The target is a DUF2087 domain-containing protein from Pseudomonas.

Target sequence: MNAITQQITQEQRRLAAVNRWFALYDDVERRRDCPSSHHEELLRQADEMDRLGLIDWREWRDLRRLADRGLLKAVAGADYHPCSRLLR

Starting nanobody (VHH), numbered sequentially along the chain: QLQLVESGGGLVQPGGSLRLSCEASGFAVDTSIMAWYRQAPGKQRELVAFIMKGGFTFYADSVKGRFTISRDNAKNTVYLQMNSLRPEDTAIYYCAKGRSAGDNVTPDYWGKGTPVTVSS

In silico complex, binder last:
């Protein structure tokens, strides 16, 4: 009972954390408006998930790679700009 | 209406392989979290694997290294390749669609399930 309950809770925590990260990743308006700030928060959340044991090193690496690709696409064709919208 | 139709289940010997398919209709599989769950007799349903938009995959520890989730957007289908099967993998396997982004991670649609039996 406890092992099964513990596993379901861990899986729910992992899924919720990854889902929240992807909700931020899909915020294309924030990425377009404040690409550096958006990228920093994506990295912070991935590092936090790794620190808490919610994702393994390979998953952490893959999330960081996605974040880096998002930043590179957002700044392609334009110079880095100061954030035009403050953090919410 | 949304539908998820699983296929590919069956009886297989330990150490064998099966590929489960989940064909979706009513939505595009690349716009949602897609997952495989399983339920063994007398046990609670458990998450096996999920795939996110953008291709990020996650596996329960019990199947990591043996199972692979993937999708084919052109066929609107999600797969679960199951290798090195063990008797403990015996269960009904369900395809599930996650909700859109937000805090609610409970799947909002389930397939009917496809039974997998691993037995000598």
């Amino acid at each position: 009972m406890n092992a099964i309950t513990q596993q379901i809770t861990q899986e729910q925590r992992r899924l919720a954390a990854v889902n929240r990260w992807f909700a931020l990743y899909d915020d294309v308006e924030r990425r377009r408006d404040c690409p550096s700030s958006h990228h920093e928060e994506l990295l912070r959340q991935a590092d936090e998930m790794d620190r808490l044991g919610l994702i393994d090193w390979r998953e952490w690496r893959d999330l960081r790679r996605l974040a880096d690709r998002g930043l590179l696409k957002a700044v392609a064709g334009a110079d880095y700009h100061p954030c035009s919208r403050l953090l919410r | 209406q949304l539908q998820l139709v699983e296929s590919g289940g069956g009886l297989v010997q330990p150490g064998g392989s099966l590929r489960l398919s989940c064909e979706a209709s009513g939505f595009a599989v690349d716009t949602s979290i897609m997952a495989w769950y399983r339920q063994a007799p007398g046990k609670q349903r458990e998450l096996v694997a999920f795939i996110m938009k953008g291709g990020f995959t996650f596996y329960a520890d019990s199947v990591k290294g043996r199972f692979t989730i993937s999708r084919d957007n052109a066929k609107n289908t999600v797969y679960l390749q199951m290798n090195s099967l063990r008797p403990e993998d015996t269960a009904i396997y369900y395809c599930a669609k996650g909700r859109s982004a937000g805090d609610n991670v409970t799947p909002d649609y389930w397939g009917k399930g496809t039974p997998v039996t691993v037995s000598s």

Nothing here is measured in a lab: the structures are predicted, and each effect is judged from the modelled interface.

The first mutant is p.Phe56Thr, in CDR2, where the binder's phenylalanine lies against target Phe22, Glu59, Asp62 and Leu63. The result is a predicted loss, and the starting sequence remains the working design. No reliable binding pose emerges. Threonine is probably too small to cover the helical surface that the ring spans.

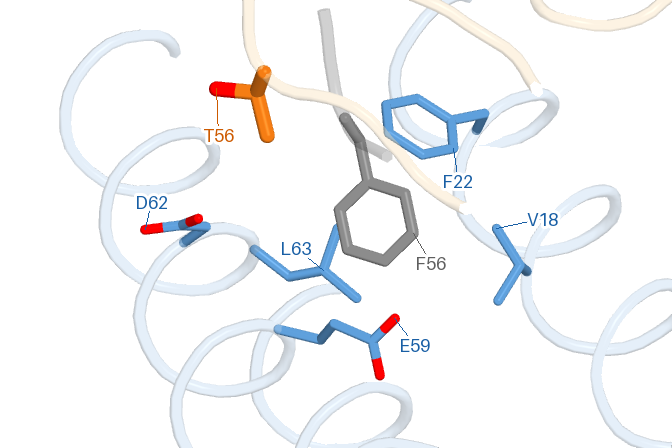
The p.Phe56Thr site with target Val18, Phe22, Glu59, Asp62 and Leu63, showing the old side chain in gray, the new one in orange and target residues in blue. In every panel, a dashed line is a polar contact in that particular model; the text counts only contacts that most of the models share.

In p.Met52Val+p.Phe58Ala, two CDR2 side chains shrink. Binder Met52 rests on target Phe22, and binder Phe58 on target Arg14 and Glu59. The prediction is essentially unchanged, and neither mutation is kept. The valine still reaches Phe22, while the alanine only grazes Arg14 and Glu59. The ring at 58 seems dispensable, although the two effects could offset each other.

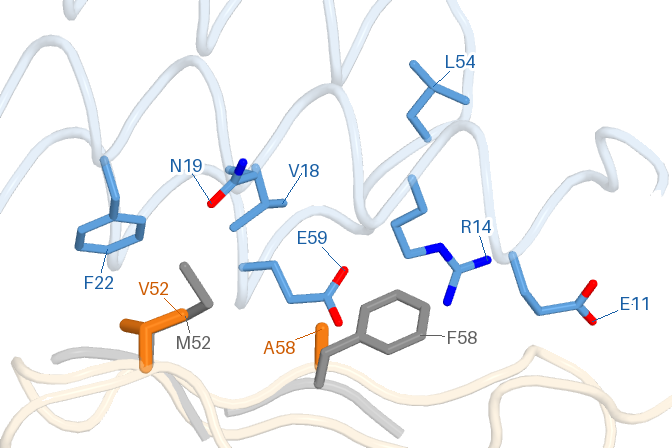
The p.Met52Val+p.Phe58Ala sites, with target residues including Arg14, Phe22 and Glu59.

With p.Met52Glu, an acid replaces the methionine that contacts target Phe22. This brings a predicted loss and is dropped. The binder cannot be placed with confidence, plausibly because a carboxylate is costly to bury against an aromatic ring.

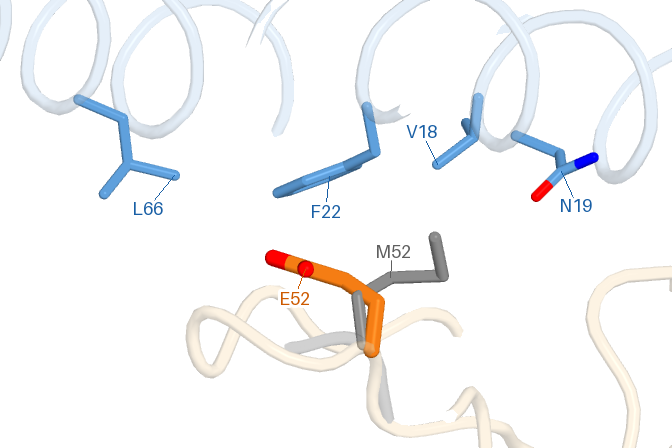
The p.Met52Glu mutant laid onto the working design's pose, with target Val18, Asn19, Phe22 and Leu66.

The mutant p.Gly54His+p.Thr106Ile alters two loops. Gly54 in CDR2 only brushes target Leu66, and Thr106 in CDR3 has no lasting contact with the target. A large predicted gain follows, and both mutations enter the working design. His54 lies against target Phe22 and Tyr25 and hydrogen-bonds to target Asp26, while Ile106 finds no steady partner. A ring with polar nitrogens suits aromatic residues bordered by an acid, but this pair cannot show how much each mutation contributes.

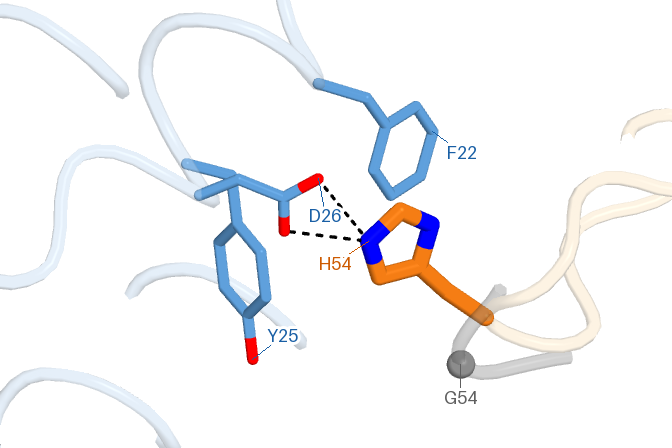
The p.Gly54His site with target Phe22, Tyr25 and Asp26.

In CDR3, p.Val105Ser changes a valine that sits on target Leu15 and Ala16. The outcome is a predicted loss, so valine stays. The serine still meets Leu15 but not Ala16, and binder His54 adds packing against target Asp26. A small hydroxyl side chain is likely a poorer match for this nonpolar stretch of helix.

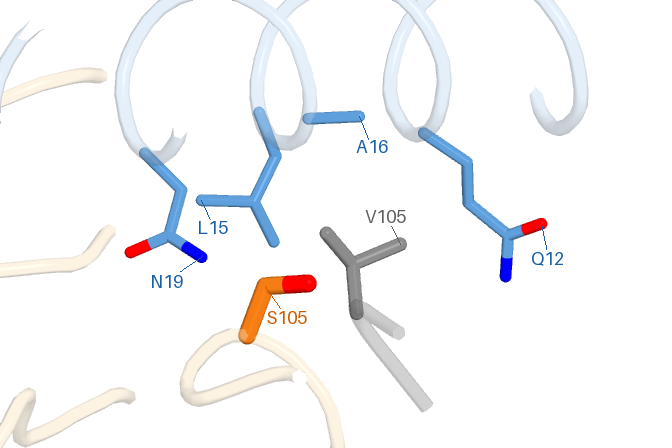
The p.Val105Ser site with target Gln12, Leu15, Ala16 and Asn19.

Next is p.Phe56Arg+p.Asp103Asn. Binder Phe56 now contacts target Val18, Phe22, Glu59, Asp62 and Leu63, while Asp103 in CDR3 lies against target Arg20 and forms a salt bridge with it. The pair produces a large predicted loss and is discarded. There is no dependable pose to inspect. Arginine may fit the partly hydrophobic site badly despite the nearby acids, and asparagine lacks the charge for the salt bridge, so either or both could be responsible.

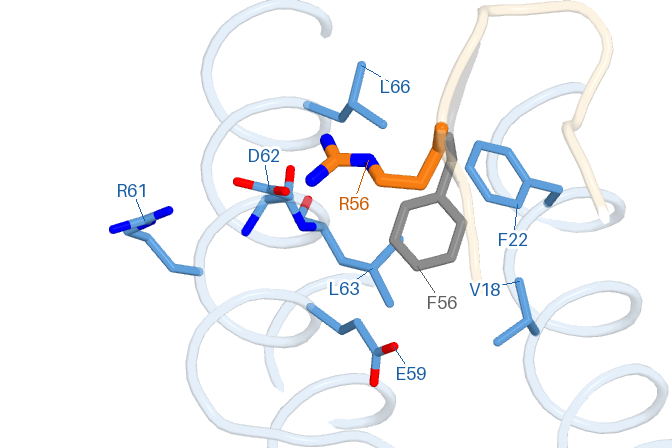
The p.Phe56Arg site laid onto the working design's pose, with target residues including Val18, Phe22, Glu59, Asp62 and Leu63.

The mutation p.His54Val replaces the CDR2 histidine that touches target Phe22 and Tyr25 and hydrogen-bonds to target Asp26. The predicted loss is large, and histidine is retained. The mutant has no trustworthy pose. Since binder Ile106 is still present, His54 probably accounts for much of their joint gain, offering a flat ring and polar atoms that valine lacks.

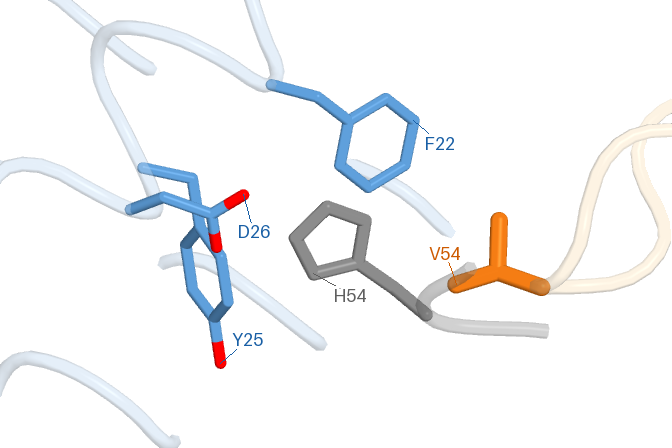
The p.His54Val site with target Phe22, Tyr25 and Asp26.

With p.Arg99Gly, CDR3 gives up a long, charged side chain that makes no consistent target contact. The effect is neutral in the prediction, and the mutation is not carried forward. Glycine has no steady partner either, although binder Ile33 now meets target Leu15. The side chain at 99 appears to matter little to the interface.

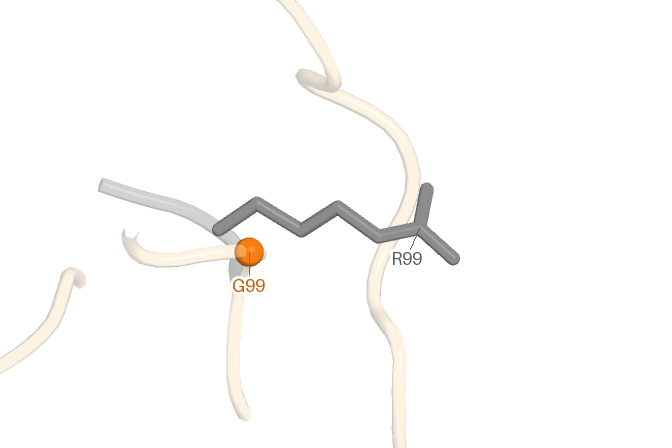
The p.Arg99Gly site, with no target residue close enough to draw.

One position along, p.Ser100Val changes a serine that only skims target Asn19. No appreciable change is predicted, so serine remains. The valine makes fuller contact with Asn19, but a nonpolar group against a polar amide presumably earns little.

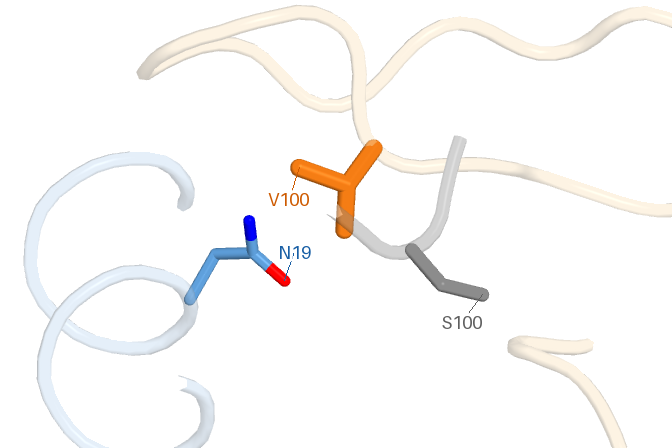
The p.Ser100Val site with target Asn19.

Also in CDR3, p.Pro107Phe replaces a proline with no stable contact on the target. It gives a predicted gain and joins the working design. Phe107 reaches target Leu15, and binder His54 adds packing against target Asp26. The ring suits a leucine neighbour, but the benefit may instead come from freeing the loop of proline's backbone constraint.

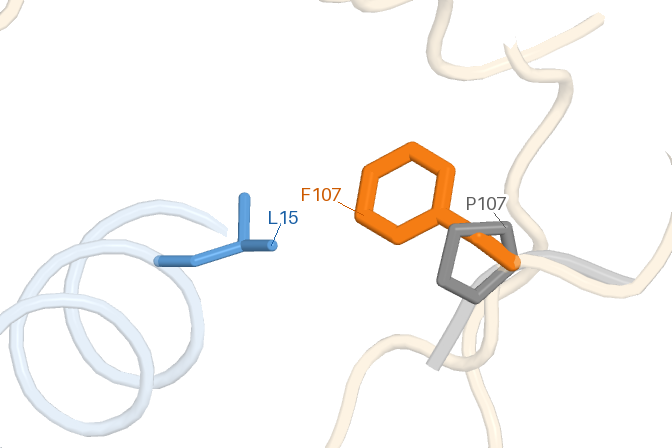
The p.Pro107Phe site with target Leu15.

The mutant p.Met52Thr+p.Phe107Asn makes two hydrophobic positions polar. Binder Met52 lies on target Val18 and Phe22, and binder Phe107 on target Leu15. Together the mutations cause a predicted loss, and neither is kept. Thr52 contacts only Phe22, Asn107 has no steady partner, and binder His54 loses its packing on target Asp26. New contacts do not compensate: binder Phe58 meets target Val18, binder Asp61 has a backbone hydrogen bond with target Glu11, and binder Asp103 forms a salt bridge with target Arg20. Reduced hydrophobic cover is a plausible cause, though the pair does not show which position matters.

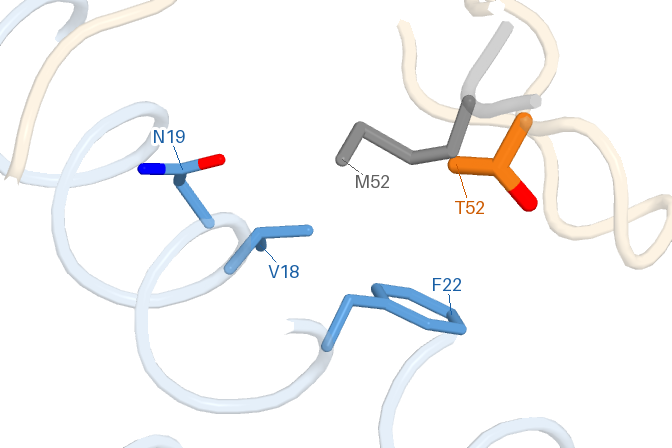
The p.Met52Thr site with target Val18, Asn19 and Phe22.

The mutation p.His54Val recurs, now with Phe107 in the binder. Here the histidine lies against target Phe22, Tyr25 and Asp26 and hydrogen-bonds to the aspartate. A predicted loss results, leaving the working design as it is. Valine contacts target Phe22 and Leu66 but not Tyr25 or Asp26, which suggests that nonpolar contact alone cannot replace the histidine's interactions.

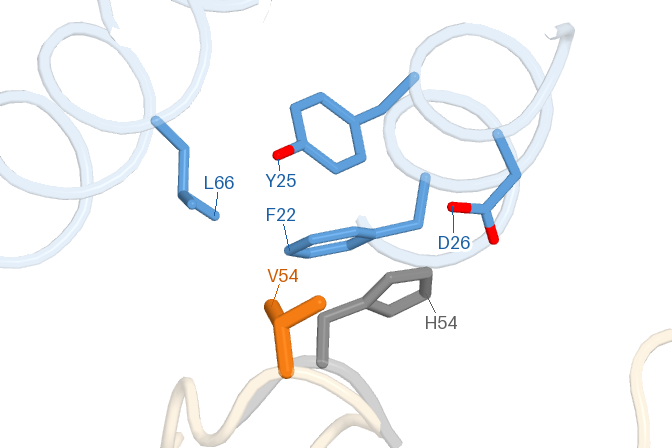
The p.His54Val site with target Phe22, Tyr25, Asp26 and Leu66.

In p.His54Ala, the same histidine, with its contacts to target Phe22, Tyr25 and Asp26, is cut back to a methyl group. This too is a predicted loss and is set aside. Alanine touches only Phe22. It is apparently too short to reach Tyr25, and its side chain cannot hydrogen-bond to Asp26.

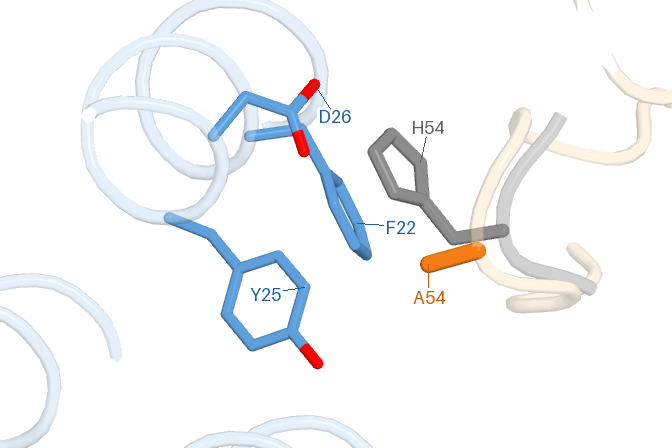
The p.His54Ala site with target Phe22, Tyr25 and Asp26.

The mutant p.Phe50Trp+p.Phe107Leu enlarges one hydrophobic side chain and trims another. Phe50 in CDR2 covers target Leu15 and Val18, and binder Phe107 also meets Leu15. The prediction stays level, and both phenylalanines remain. Trp50 keeps the same partners, while Leu107 has no lasting contact. Binder Leu47 and Phe58 pick up target Leu15, and binder Gly102 gains a backbone hydrogen bond to target Asn19. Meanwhile binder Met52, His54 and Val105 lose packing on target Val18, Asp26 and Leu15, respectively. These shifts may roughly cancel.

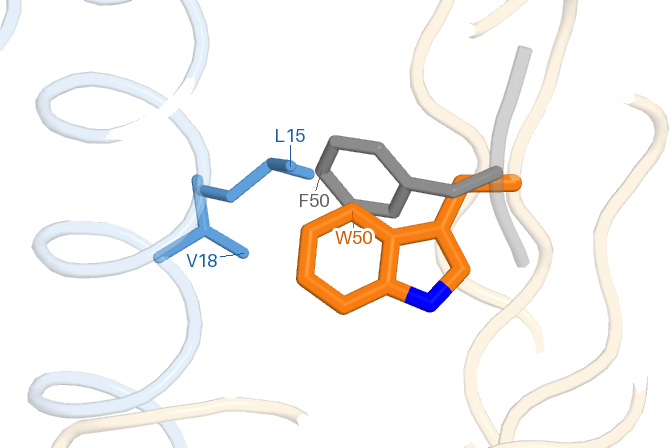
The p.Phe50Trp site with target Leu15 and Val18.

With p.Val105Ile, the CDR3 valine, now resting on target Leu15 and Asn19, grows by one carbon. Neither gain nor loss is predicted, and valine stays. Isoleucine holds the same partners. Binder Gly102 and Asp103 gain backbone hydrogen bonds to target Asn19 and binder Phe58 meets target Val18, while binder Met52, His54 and Phe107 lose packing on target Val18, Asp26 and Leu15, respectively. Set beside the serine result, this suggests that the site prefers a nonpolar side chain and allows some latitude in size.

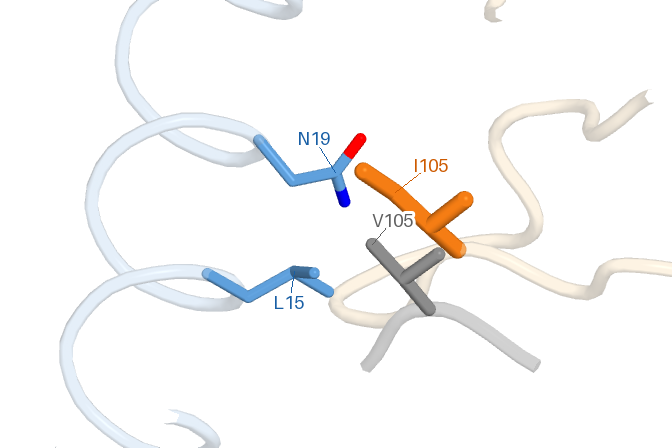
The p.Val105Ile site with target Leu15 and Asn19.

In CDR2, p.Thr57Ser removes a methyl group from a threonine in marginal contact with target Glu59. The mutant is predicted to be neutral and is not adopted. Serine's contact is just as slight, so the methyl probably contributes little.

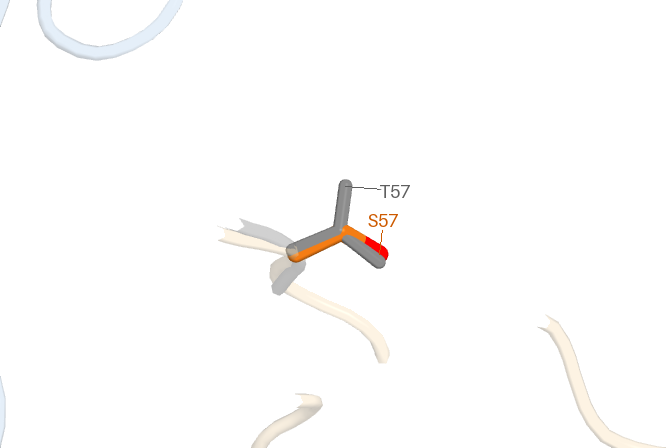
The p.Thr57Ser site, with no target residue near enough to show.

On its own, p.Phe107Asn replaces the CDR3 ring that leans on target Leu15. The prediction hardly moves, and Phe107 is retained. Asn107 has no steady target contact. Binder Gly102 gains a backbone hydrogen bond to target Asn19 and binder Asp103 a salt bridge to target Arg20, while binder Phe50 and Met52 leave target Val18 and binder His54 loses packing on target Asp26. The ring thus seems optional, and the earlier gain at 107 may owe more to removing proline. The result also points to p.Met52Thr, alone or in combination, as the likelier source of the loss when these two mutations are paired.

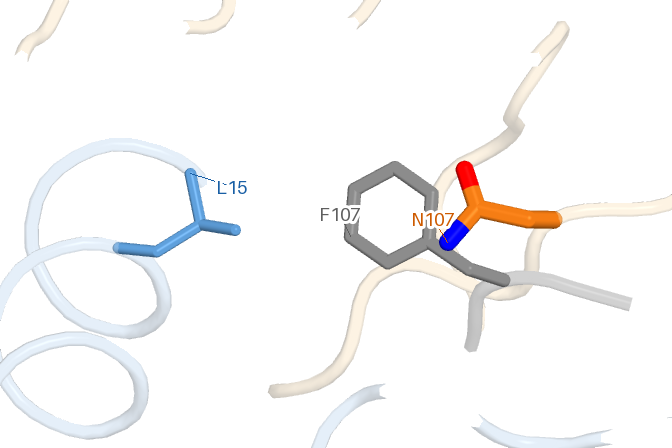
The p.Phe107Asn site with target Leu15.

The mutation p.Thr57Ile puts a larger, nonpolar side chain in place of the threonine that grazes target Glu59. The predicted effect is negligible, so threonine stays. Isoleucine also only brushes Glu59. As with serine, the side chain seems to be little engaged in this pose.

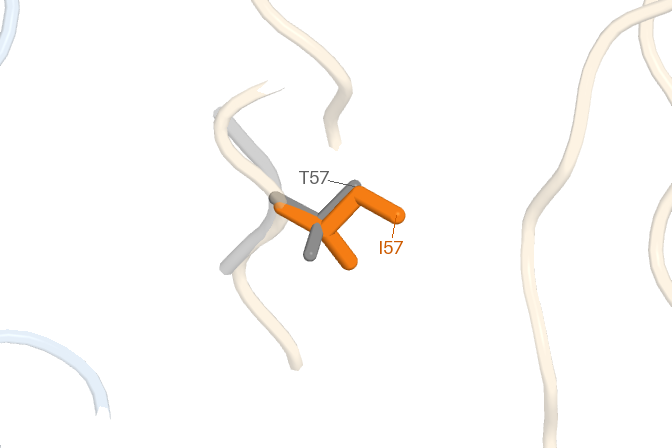
The p.Thr57Ile site, with no target residue close enough to draw.

In p.Phe58Ser, a small polar residue replaces the CDR2 ring lying across target Arg14 and Glu59. This yields a large predicted gain and is taken into the working design. Ser58 hydrogen-bonds to Glu59, and the binder's framework makes new contacts: Leu47 with target Leu15, Ala60 with target Glu11, and Tyr59 through a backbone hydrogen bond with target Arg14. Removing the ring may let the framework settle closer, while the hydroxyl suits the charged surroundings. Alanine, which lacks that hydroxyl, brings no gain here, although it is tried only alongside p.Met52Val and in the starting sequence.

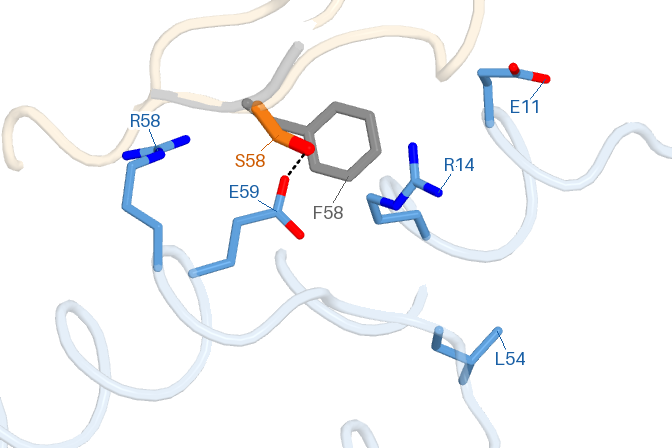
The p.Phe58Ser site with target Glu11, Arg14, Leu54, Arg58 and Glu59.

The best design overall is p.Gly54His+p.Phe58Ser+p.Thr106Ile+p.Pro107Phe, a large predicted gain over the start with a confidently modelled interface.

Its sequence: QLQLVESGGGLVQPGGSLRLSCEASGFAVDTSIMAWYRQAPGKQRELVAFIMKHGFTSYADSVKGRFTISRDNAKNTVYLQMNSLRPEDTAIYYCAKGRSAGDNVIFDYWGKGTPVTVSS

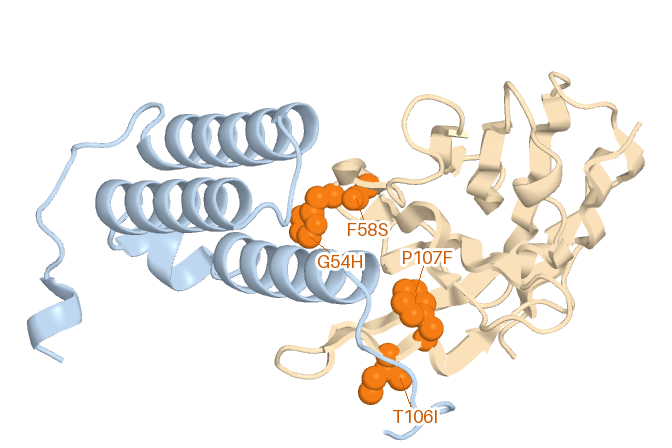
The whole final complex, with the target in pale blue, the binder in pale orange and the side chains that differ from the start as orange spheres.

Against this target, the predictions favor a binder that covers the hydrophobic helical surface of Leu15, Val18, Phe22 and Leu63 and offers polar partners to the charged residues around it. CDR2 carries much of that interface. It does best with a large aromatic residue such as phenylalanine at 56, nonpolar side chains at 50 and 52, and histidine at 54, which combines ring contact on target Phe22 and Tyr25 with a hydrogen bond to target Asp26. At 58, a small hydrogen-bonding serine facing target Glu59 is preferred to a bulky ring.

In CDR3, the predictions favor valine or isoleucine at 105, beside target Leu15, and probably a residue other than proline at 107. The best model also has salt bridges from binder Lys53 to target Asp26, binder Asp61 to target Arg14, and binder Lys64 to target Asp56 and Glu59, though no mutant tests them. Binder positions 57, 99 and 100 tolerate the substitutions tried, although in the best model Thr57 hydrogen-bonds to target Arg58 and Ser100 to target Asn19. The changes to avoid in the binder are giving up the ring at 56, putting a small nonpolar residue at 54, placing an acid (and probably a small polar residue) at 52, and making 105 small and polar.